The target is an M41 family peptidase from Methylobacteriaceae, possibly a single domain of the protein. Its site combines helices, exposing acidic and aromatic side chains, with neighboring loops.

Target sequence: MMVEHGHLVRHVPERYPRGALRQMARTKGRRRLTCHHEAGHALTRWYFGHKTDSALVLTVDEVCAGKTIRNRKGVVIDGCEGIVEGYDIHGYPYGPMLTTGSAEEQDYSNYLRAINRDIELINCFAGITAEAHYRHASVSACMLAGGIQDMHHARGLVDAWDLPYEEQQALLRLSELRAAALVRSKPGSAAIKAIAEALMERGRLTGEQIARLCRKAYNGRECAHSAWNAHWPATPKQIRAGFIPERLGQIA

Starting nanobody: QVQLQESGGGLEQPGGSLRLSCATSGVTSIIHSMGWYRQAPGKQRELVATFFDDGGKDYADFVEGRFTISRDNAKNTVYLQMNGLRPEDTAVYYCHAKIWNYEERTLPDYWGQGTQVTVSS

This is the structural model for those sequences.
């Protein structure tokens, strides 16, 4: 019996009644917008060292025929247009903050949980930021439409940490800035465009196909598993400059 | 002070096997992960495999099932069994660990000195 490593982590897709979904799917440009949204999640997962299992965006014909999405665990997801699924390599949760065990165990576990929380927060903004960039629209407008579930998830992540309100807002704002830096960087925007076009053409991409597109945009570089070093998550300035964690793991 | 000691490198023929070992000393706290990176001349260092404190494992895509990472928990030693060796596997292989520093509340990286693996022809 094979033990699955890491937590299966997926974007929680927006879900719509079947009639509305069919009407939306027939809207000109809708599918390409969805492909950019999912590409934002896919790039973000690769950039921050999480493995992506797959990305899927249904065609207009598939939506109109009532096709549903089945995730890796076989669960049917009705009323959505696409999904990105992957794994956190370490299996560490995003929270809540651990308050039991020895002081050392708490400090160690909460350090890891906070890093994973921060990466997932950036991913919560990644889809809507990619969408906003593609549309030349505000991120706020995308939050109120295609980003409702992503923002609900983001609020749950910060709430699990019992942070003061101002610290919650600062963390959310910093996460948005990091997502925007990634999406708007030269290599990040190139990767998103490549992934979105591949999703338009093929409908489904494997994690390796996504990784290949990202590596090409980042000049053949690999995003290293060592994203958990002391310099992580990277600042918006570093992300805009095309920083990848591998550089921080060099041998002295 | 923490030290990582690699062993098991050497010269092998294509299709052959090597087993790398990495032993730790001076560890006073939680070992988050231990694993292997490699660096060929003129290339950037790249992940090969990592073993995590929760039992999880991660392999680079180029491994393609040829290498297996394992850990002896009693000795804080990690092994890399390398089968089906190819000339492109030629590199210096570095042991890597992330070990909790409870005084600073950080998770610093530790590196070995490296062991040469050469696959001829």
């Amino acid at each position: 019996m094979m033990v699955e490593h890491g937590h299966l982590v997926r974007h929680v897709p927006e879900r719509y009644p079947r009639g509305a979904l069919r009407q939306m799917a027939r809207t000109k440009g809708r599918r390409r917008l969805t492909c950019h949204h999912e590409a934002g999640h896919a790039l973000t997962r690769w950039y921050f060292g999480h493995k992506t299992d797959s990305a899927l965006v249904l065609t207009v014909d598939e939506v109109c025929a009532g096709k549903t999405i089945r995730n890796r665990k076989g669960v049917v997801i009705d009323g959505c247009e696409g999904i990105v699924e992957g794994y956190d390599i370490h299996g560490y949760p995003y929270g809540p903050m651990l308050t039991t065990g020895s002081a050392e165990e708490q400090d160690y576990s909460n350090y890891l949980r906070a890093i994973n929380r921060d990466i997932e927060l950036i991913n919560c903004f990644a889809g809507i930021t990619a969408e906003a960039h593609y549309r030349h629209a505000s991120v706020s407008a995308c939050m109120l439409a295609g980003g409702i579930q992503d923002m609900h998830h983001a609020r749950g992540l910060v709430d699990a940490w019992d942070l003061p309100y101002e610290e919650q807002q600062a963390l959310l704002r910093l996460s948005e800035l990091r997502a925007a830096a990634l999406v708007r960087s030269k290599p990040g925007s190139a990767a998103i465009k490549a992934i979105a076009e591949a999703l338009m053409e093929r409908g489904r991409l494997t994690g390796e196909q996504i990784a290949r597109l990202c590596r090409k945009a980042y000049n053949g570089r690999e995003c290293a598993h060592s994203a958990w070093n002391a310099h992580w998550p990277a600042t918006p300035k570093q992300i805009r400059a095309g920083f990848i964690p591998e550089r921080l793991g060099q041998i002295a | 002070q923490v030290q990582l000691q690699e062993s098991g490198g050497g010269l092998e023929q294509p299709g052959g096997s090597l087993r790398l070992s990495c032993a730790t000393s001076g560890v006073t706290s939680i070992i988050h992960s231990m694993g292997w990176y490699r660096q060929a001349p003129g290339k950037q260092r790249e992940l090969v495999a990592t073993f995590f404190d929760d039992g999880g494992k991660d392999y680079a895509d180029f491994v393609e099932g040829r290498f297996t990472i394992s850990r002896d928990n009693a000795k804080n030693t990690v092994y890399l069994q390398m089968n089906g060796l190819r000339p492109e596997d030629t590199a210096v292989y570095y042991c890597h660990a992330k070990i909790w520093n409870y005084e600073e509340r950080t998770l610093p990286d530790y590196w070995g000195q490296g062991t040469q693996v050469t696959v001829s022809s």

Numbering runs sequentially along each chain, without an antibody scheme. All structures and binding effects are model predictions, so experiments could tell a different story.

Initially, the binder's CDR1 and CDR3 meet target E104, D107, Y108 and Y111, while CDR2 reaches target I89, H90 and Y92. The starting nanobody is the current lead until a mutant beats it.

Following F52→V in CDR2 and L107→F in CDR3, the complex shows severely impaired predicted binding. F52 originally rests against target I89 and H90, and L107 against target Y111. The mutant cannot be placed reliably, so its contacts offer no explanation.

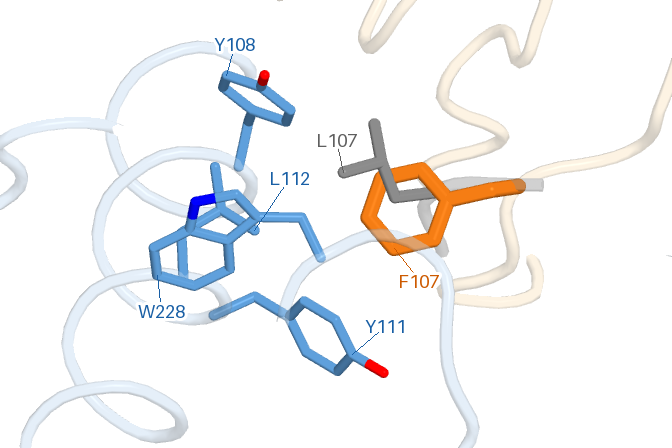
L107→F beside target Y108, Y111, L112 and W228, with the old side chain gray, the new one orange and target residues blue. Throughout, dashed lines are the polar contacts of just the one model drawn; the text goes by what most predictions agree on, which may be fewer bonds.

Provided D54→N in CDR2 and R105→K in CDR3 are present, the binder's hold is predicted to tighten. D54 only grazes the target, whereas N54 hydrogen-bonds to the backbone of target H90 and lies against target Y92. Unlike a carboxylate, an amide can donate a hydrogen bond, which may suit this loop. K105 preserves arginine's salt bridge to target D107. The pair becomes the current lead.

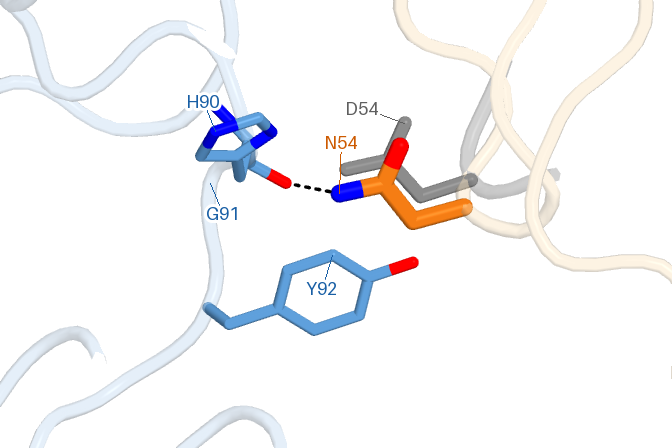
D54→N with target H90, G91 and Y92.

If S29→N in CDR1 and H96→W in CDR3 are introduced, the computed verdict for binding is impairment. Serine's hydrogen bond to target E104 dwindles to a faint contact, and tryptophan gives up histidine's packing against target L248. Binder H32 also loses its hydrogen bond to target Y108, suggesting that the larger residues disturb the fit nearby.

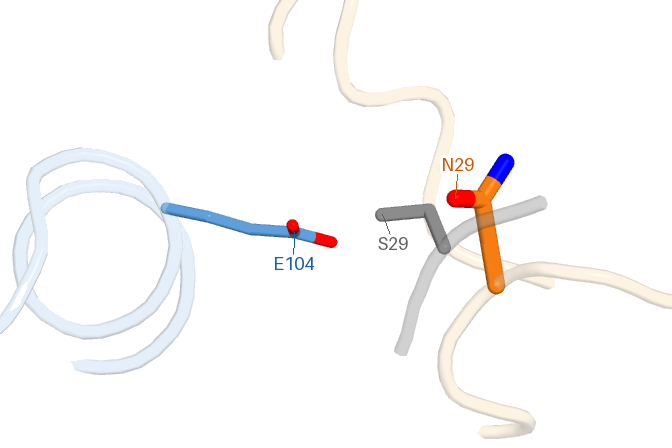
S29→N with target E104.

After F52→Y and L107→K, the binder is expected to hold on far more loosely than the current lead does. Tyrosine keeps target H90 and adds target I89. Lysine keeps target Y111, adds target L112 and hydrogen-bonds to the backbone of target W228, though binder K98 stops packing there. These mostly richer contacts do not explain the loss.

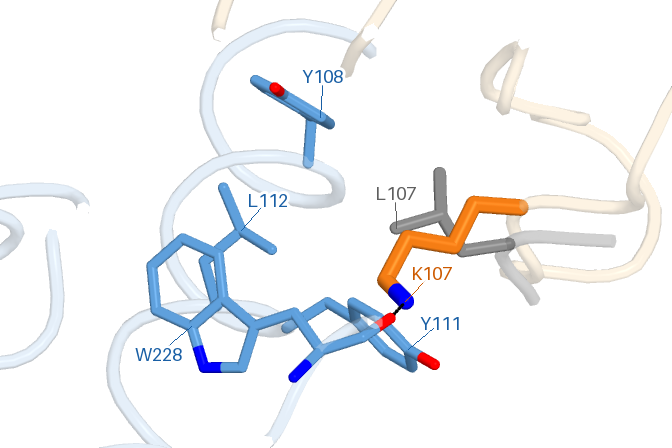
L107→K with target Y108, Y111, L112 and W228.

Against the current lead, D53→F with D58→T, both in CDR2, likely loses on predicted binding. D53 accepts hydrogen bonds from target Y92 and Y108, while phenylalanine can only lean on the latter. Threonine forfeits D58's salt bridge to target K51 and its contact with target I89. Either polar loss could matter.

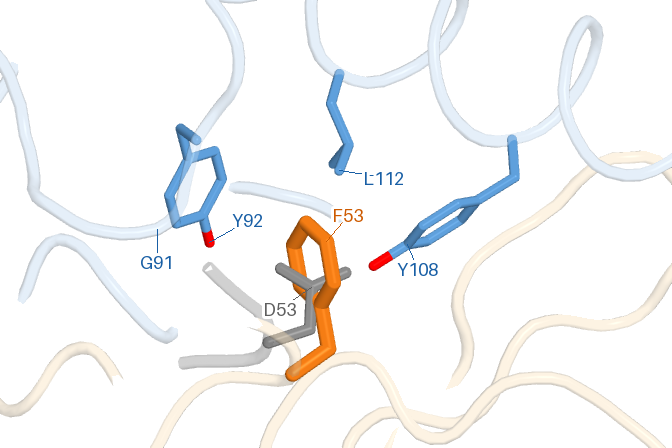
D53→F with target Y92, Y108 and L112.

Following F52→M and G55→I in CDR2, modelled binding is impaired. Methionine leaves target H90 and only brushes target I89. Isoleucine covers target I89, H90 and G91, where glycine makes no lasting contact, but binder D53 loses both tyrosine hydrogen bonds. The added nonpolar surface apparently fails to compensate.

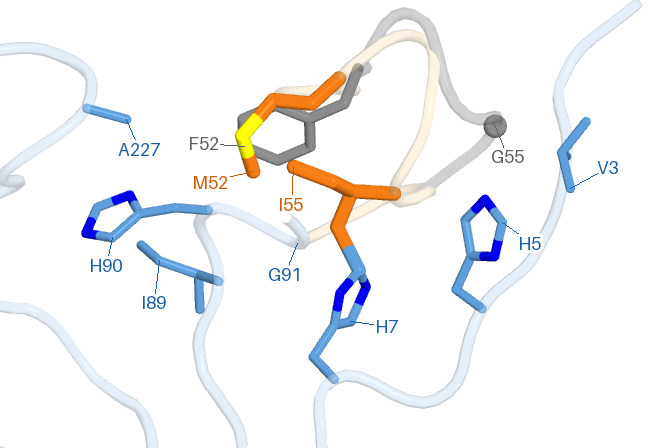
G55→I and F52→M near target I89, H90 and G91, with the old binder laid onto the new pose.

With L107→F and D109→S in CDR3, the predicted hold loosens sharply. Phenylalanine spreads from target Y111 onto target Y108 and L112, while serine drops aspartate's contact with target L248. Framework residues L47 and W111 lose target H225 and L248, respectively, so a local gain may cost fit elsewhere.

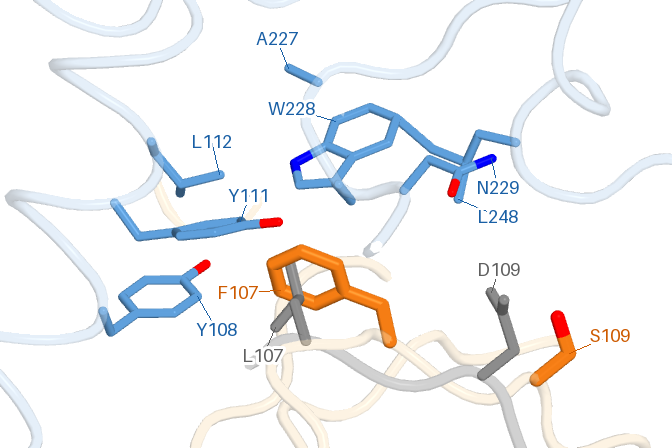
L107→F and D109→S with target Y108, Y111, L112 and L248.

If F52→W and D53→P are introduced, binding is computed to suffer. Tryptophan hydrogen-bonds to target H90 and reaches target H225, but proline cannot reproduce aspartate's bonds to target Y92 and Y108. Binder N54 also slips off target Y92. Weakened contact with the tyrosines plausibly outweighs the gains.

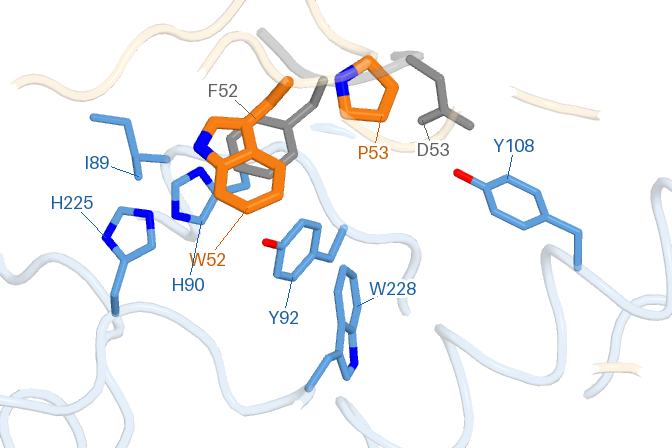
F52→W and D53→P with target H90, Y92, Y108 and H225.

After S33→K in CDR1 and D53→E, the modelled grip is looser than the current lead's. Lysine merely skims target H225 and S226, from a position previously without stable contact. Glutamate retains the charge and the bond to target Y92, but misses target Y108. Its extra methylene may spoil the geometry for bridging both.

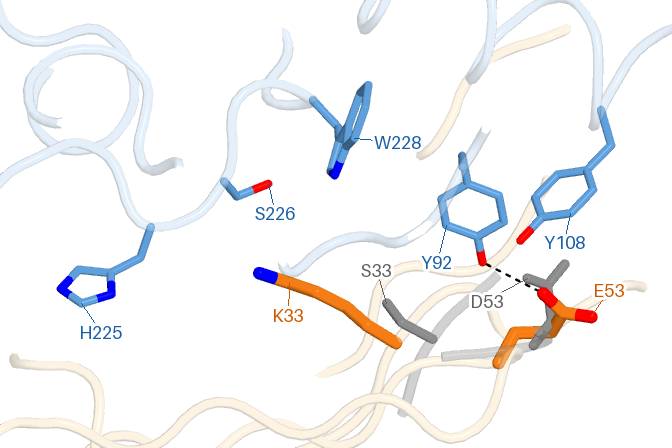
D53→E and S33→K with target Y92, Y108, H225 and S226.

Against the current lead, Y59→I in CDR2 with Y102→F in CDR3 likely ties on predicted binding. Isoleucine trades contact with target M2 for a glancing one with target K51. Phenylalanine keeps target A103 and E104 but loses target D107. Neither tyrosine hydroxyl seems essential, and the lead stays unchanged.

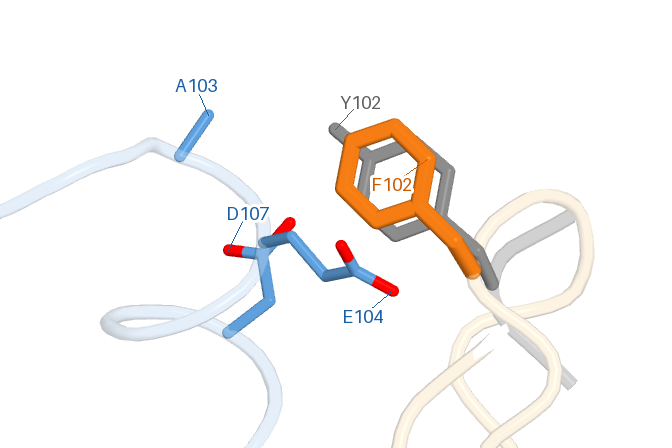
Y102→F with target A103, E104 and D107.

Following D53→F and K105→W, the complex shows greatly impaired computed binding. These aromatic side chains cannot replace the hydrogen bonds to target Y92 and Y108 or the salt bridge to target D107. No trustworthy pose emerges, so that explanation remains an inference.

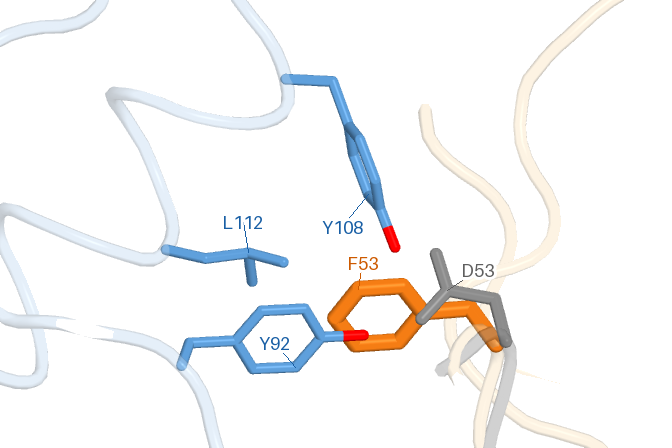
D53→F near target Y92, Y108 and L112, with the mutant laid onto the earlier design's pose.

Provided D58→R and the CDR3 substitution K98→R are present, the hold is expected to loosen. R58 exchanges the salt bridge to target K51 for packing against target H225 and a backbone hydrogen bond to target A224. R98, like lysine, rests on target W228. The binder shifts, perhaps because reversing the charge near target K51 is unfavorable.

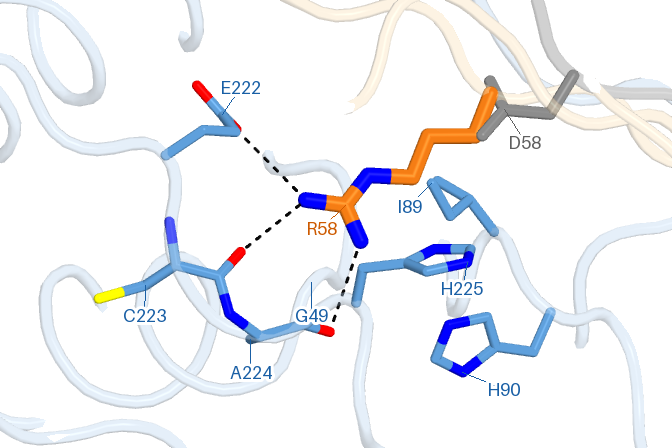
D58→R with target I89, A224 and H225.

If I30→A and H32→N are introduced in CDR1, the predicted verdict is weaker binding. Alanine keeps target Y108 but loses target E104. Asparagine preserves the hydrogen bond to target Y108, yet surrenders the histidine ring's contacts with target Y92, L112 and W228. The smaller side chains probably leave this surface underfilled.

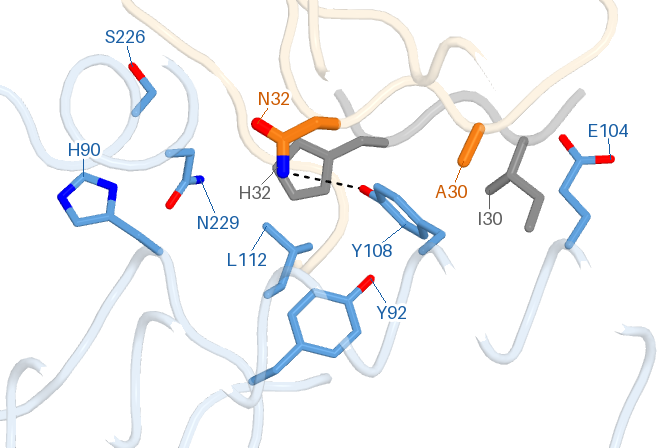
H32→N and I30→A with target Y92, E104, Y108 and L112.

After D58→Q and K105→N, the binder is predicted to hold on much more loosely than the current lead does. Neutral amides replace the salt-bridge partners of target K51 and D107. Losing that charge pairing is a plausible cause, although the pose is too uncertain to confirm it.

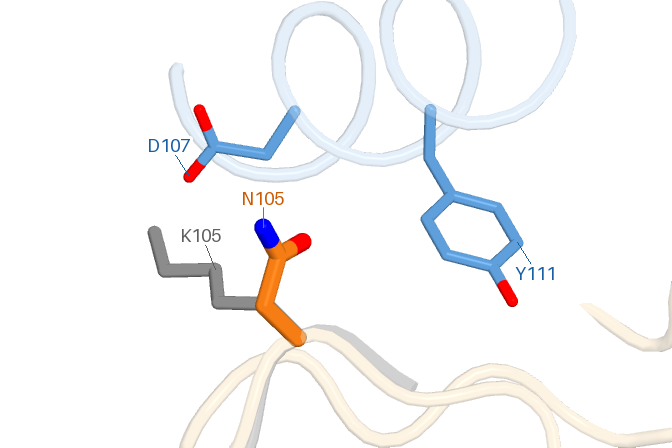
K105→N near target D107 and Y111, with the mutant laid onto the earlier design's pose.

Against the current lead, G56→N in CDR2 with Y102→K likely wins on predicted binding. Where glycine has no persistent contact, asparagine adds a hydrogen bond to the backbone of target H90. Lysine gives up target A103 and D107 but stays against target E104, where its positive charge may help, although no salt bridge appears. Either substitution could be responsible, and both are carried forward.

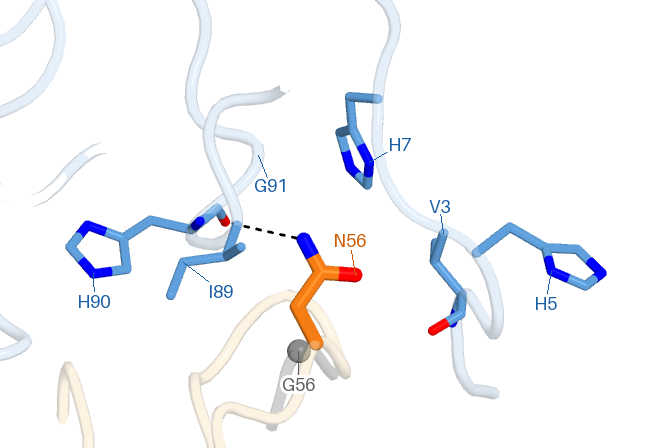
G56→N with target I89, H90 and G91.

The best design thus combines D54→N, G56→N, Y102→K and R105→K. Its predicted binding is far better than the starting nanobody's, with moderate confidence in the modelled interface.

Final sequence: QVQLQESGGGLEQPGGSLRLSCATSGVTSIIHSMGWYRQAPGKQRELVATFFDNGNKDYADFVEGRFTISRDNAKNTVYLQMNGLRPEDTAVYYCHAKIWNKEEKTLPDYWGQGTQVTVSS

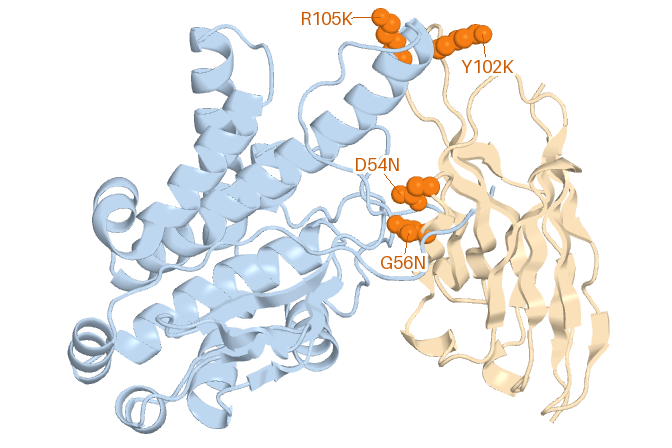
The final complex, with the target pale blue, the binder pale orange and side chains differing from the start as orange spheres.

Because substitutions come in pairs, lessons about single positions are tentative. The predictions favor amides at binder positions 54 and 56 for the backbone of target H90, and D53 and H32 for hydrogen bonds to target Y92 and Y108. Along the acidic helix, they favor small, polar S29 and lysine at 102 beside target E104, and a positive side chain at 105 for target D107. I30, W100 and L107 supply nonpolar packing there, while F52 rests on target H90.

They also favor keeping D58, although its salt bridge to target K51 is absent from the final model. The changes to avoid, by these predictions, are replacing F52, D53 or L107, shrinking I30 and H32 together, removing the charge at 105, and adding bulk at the expense of established hydrogen bonds.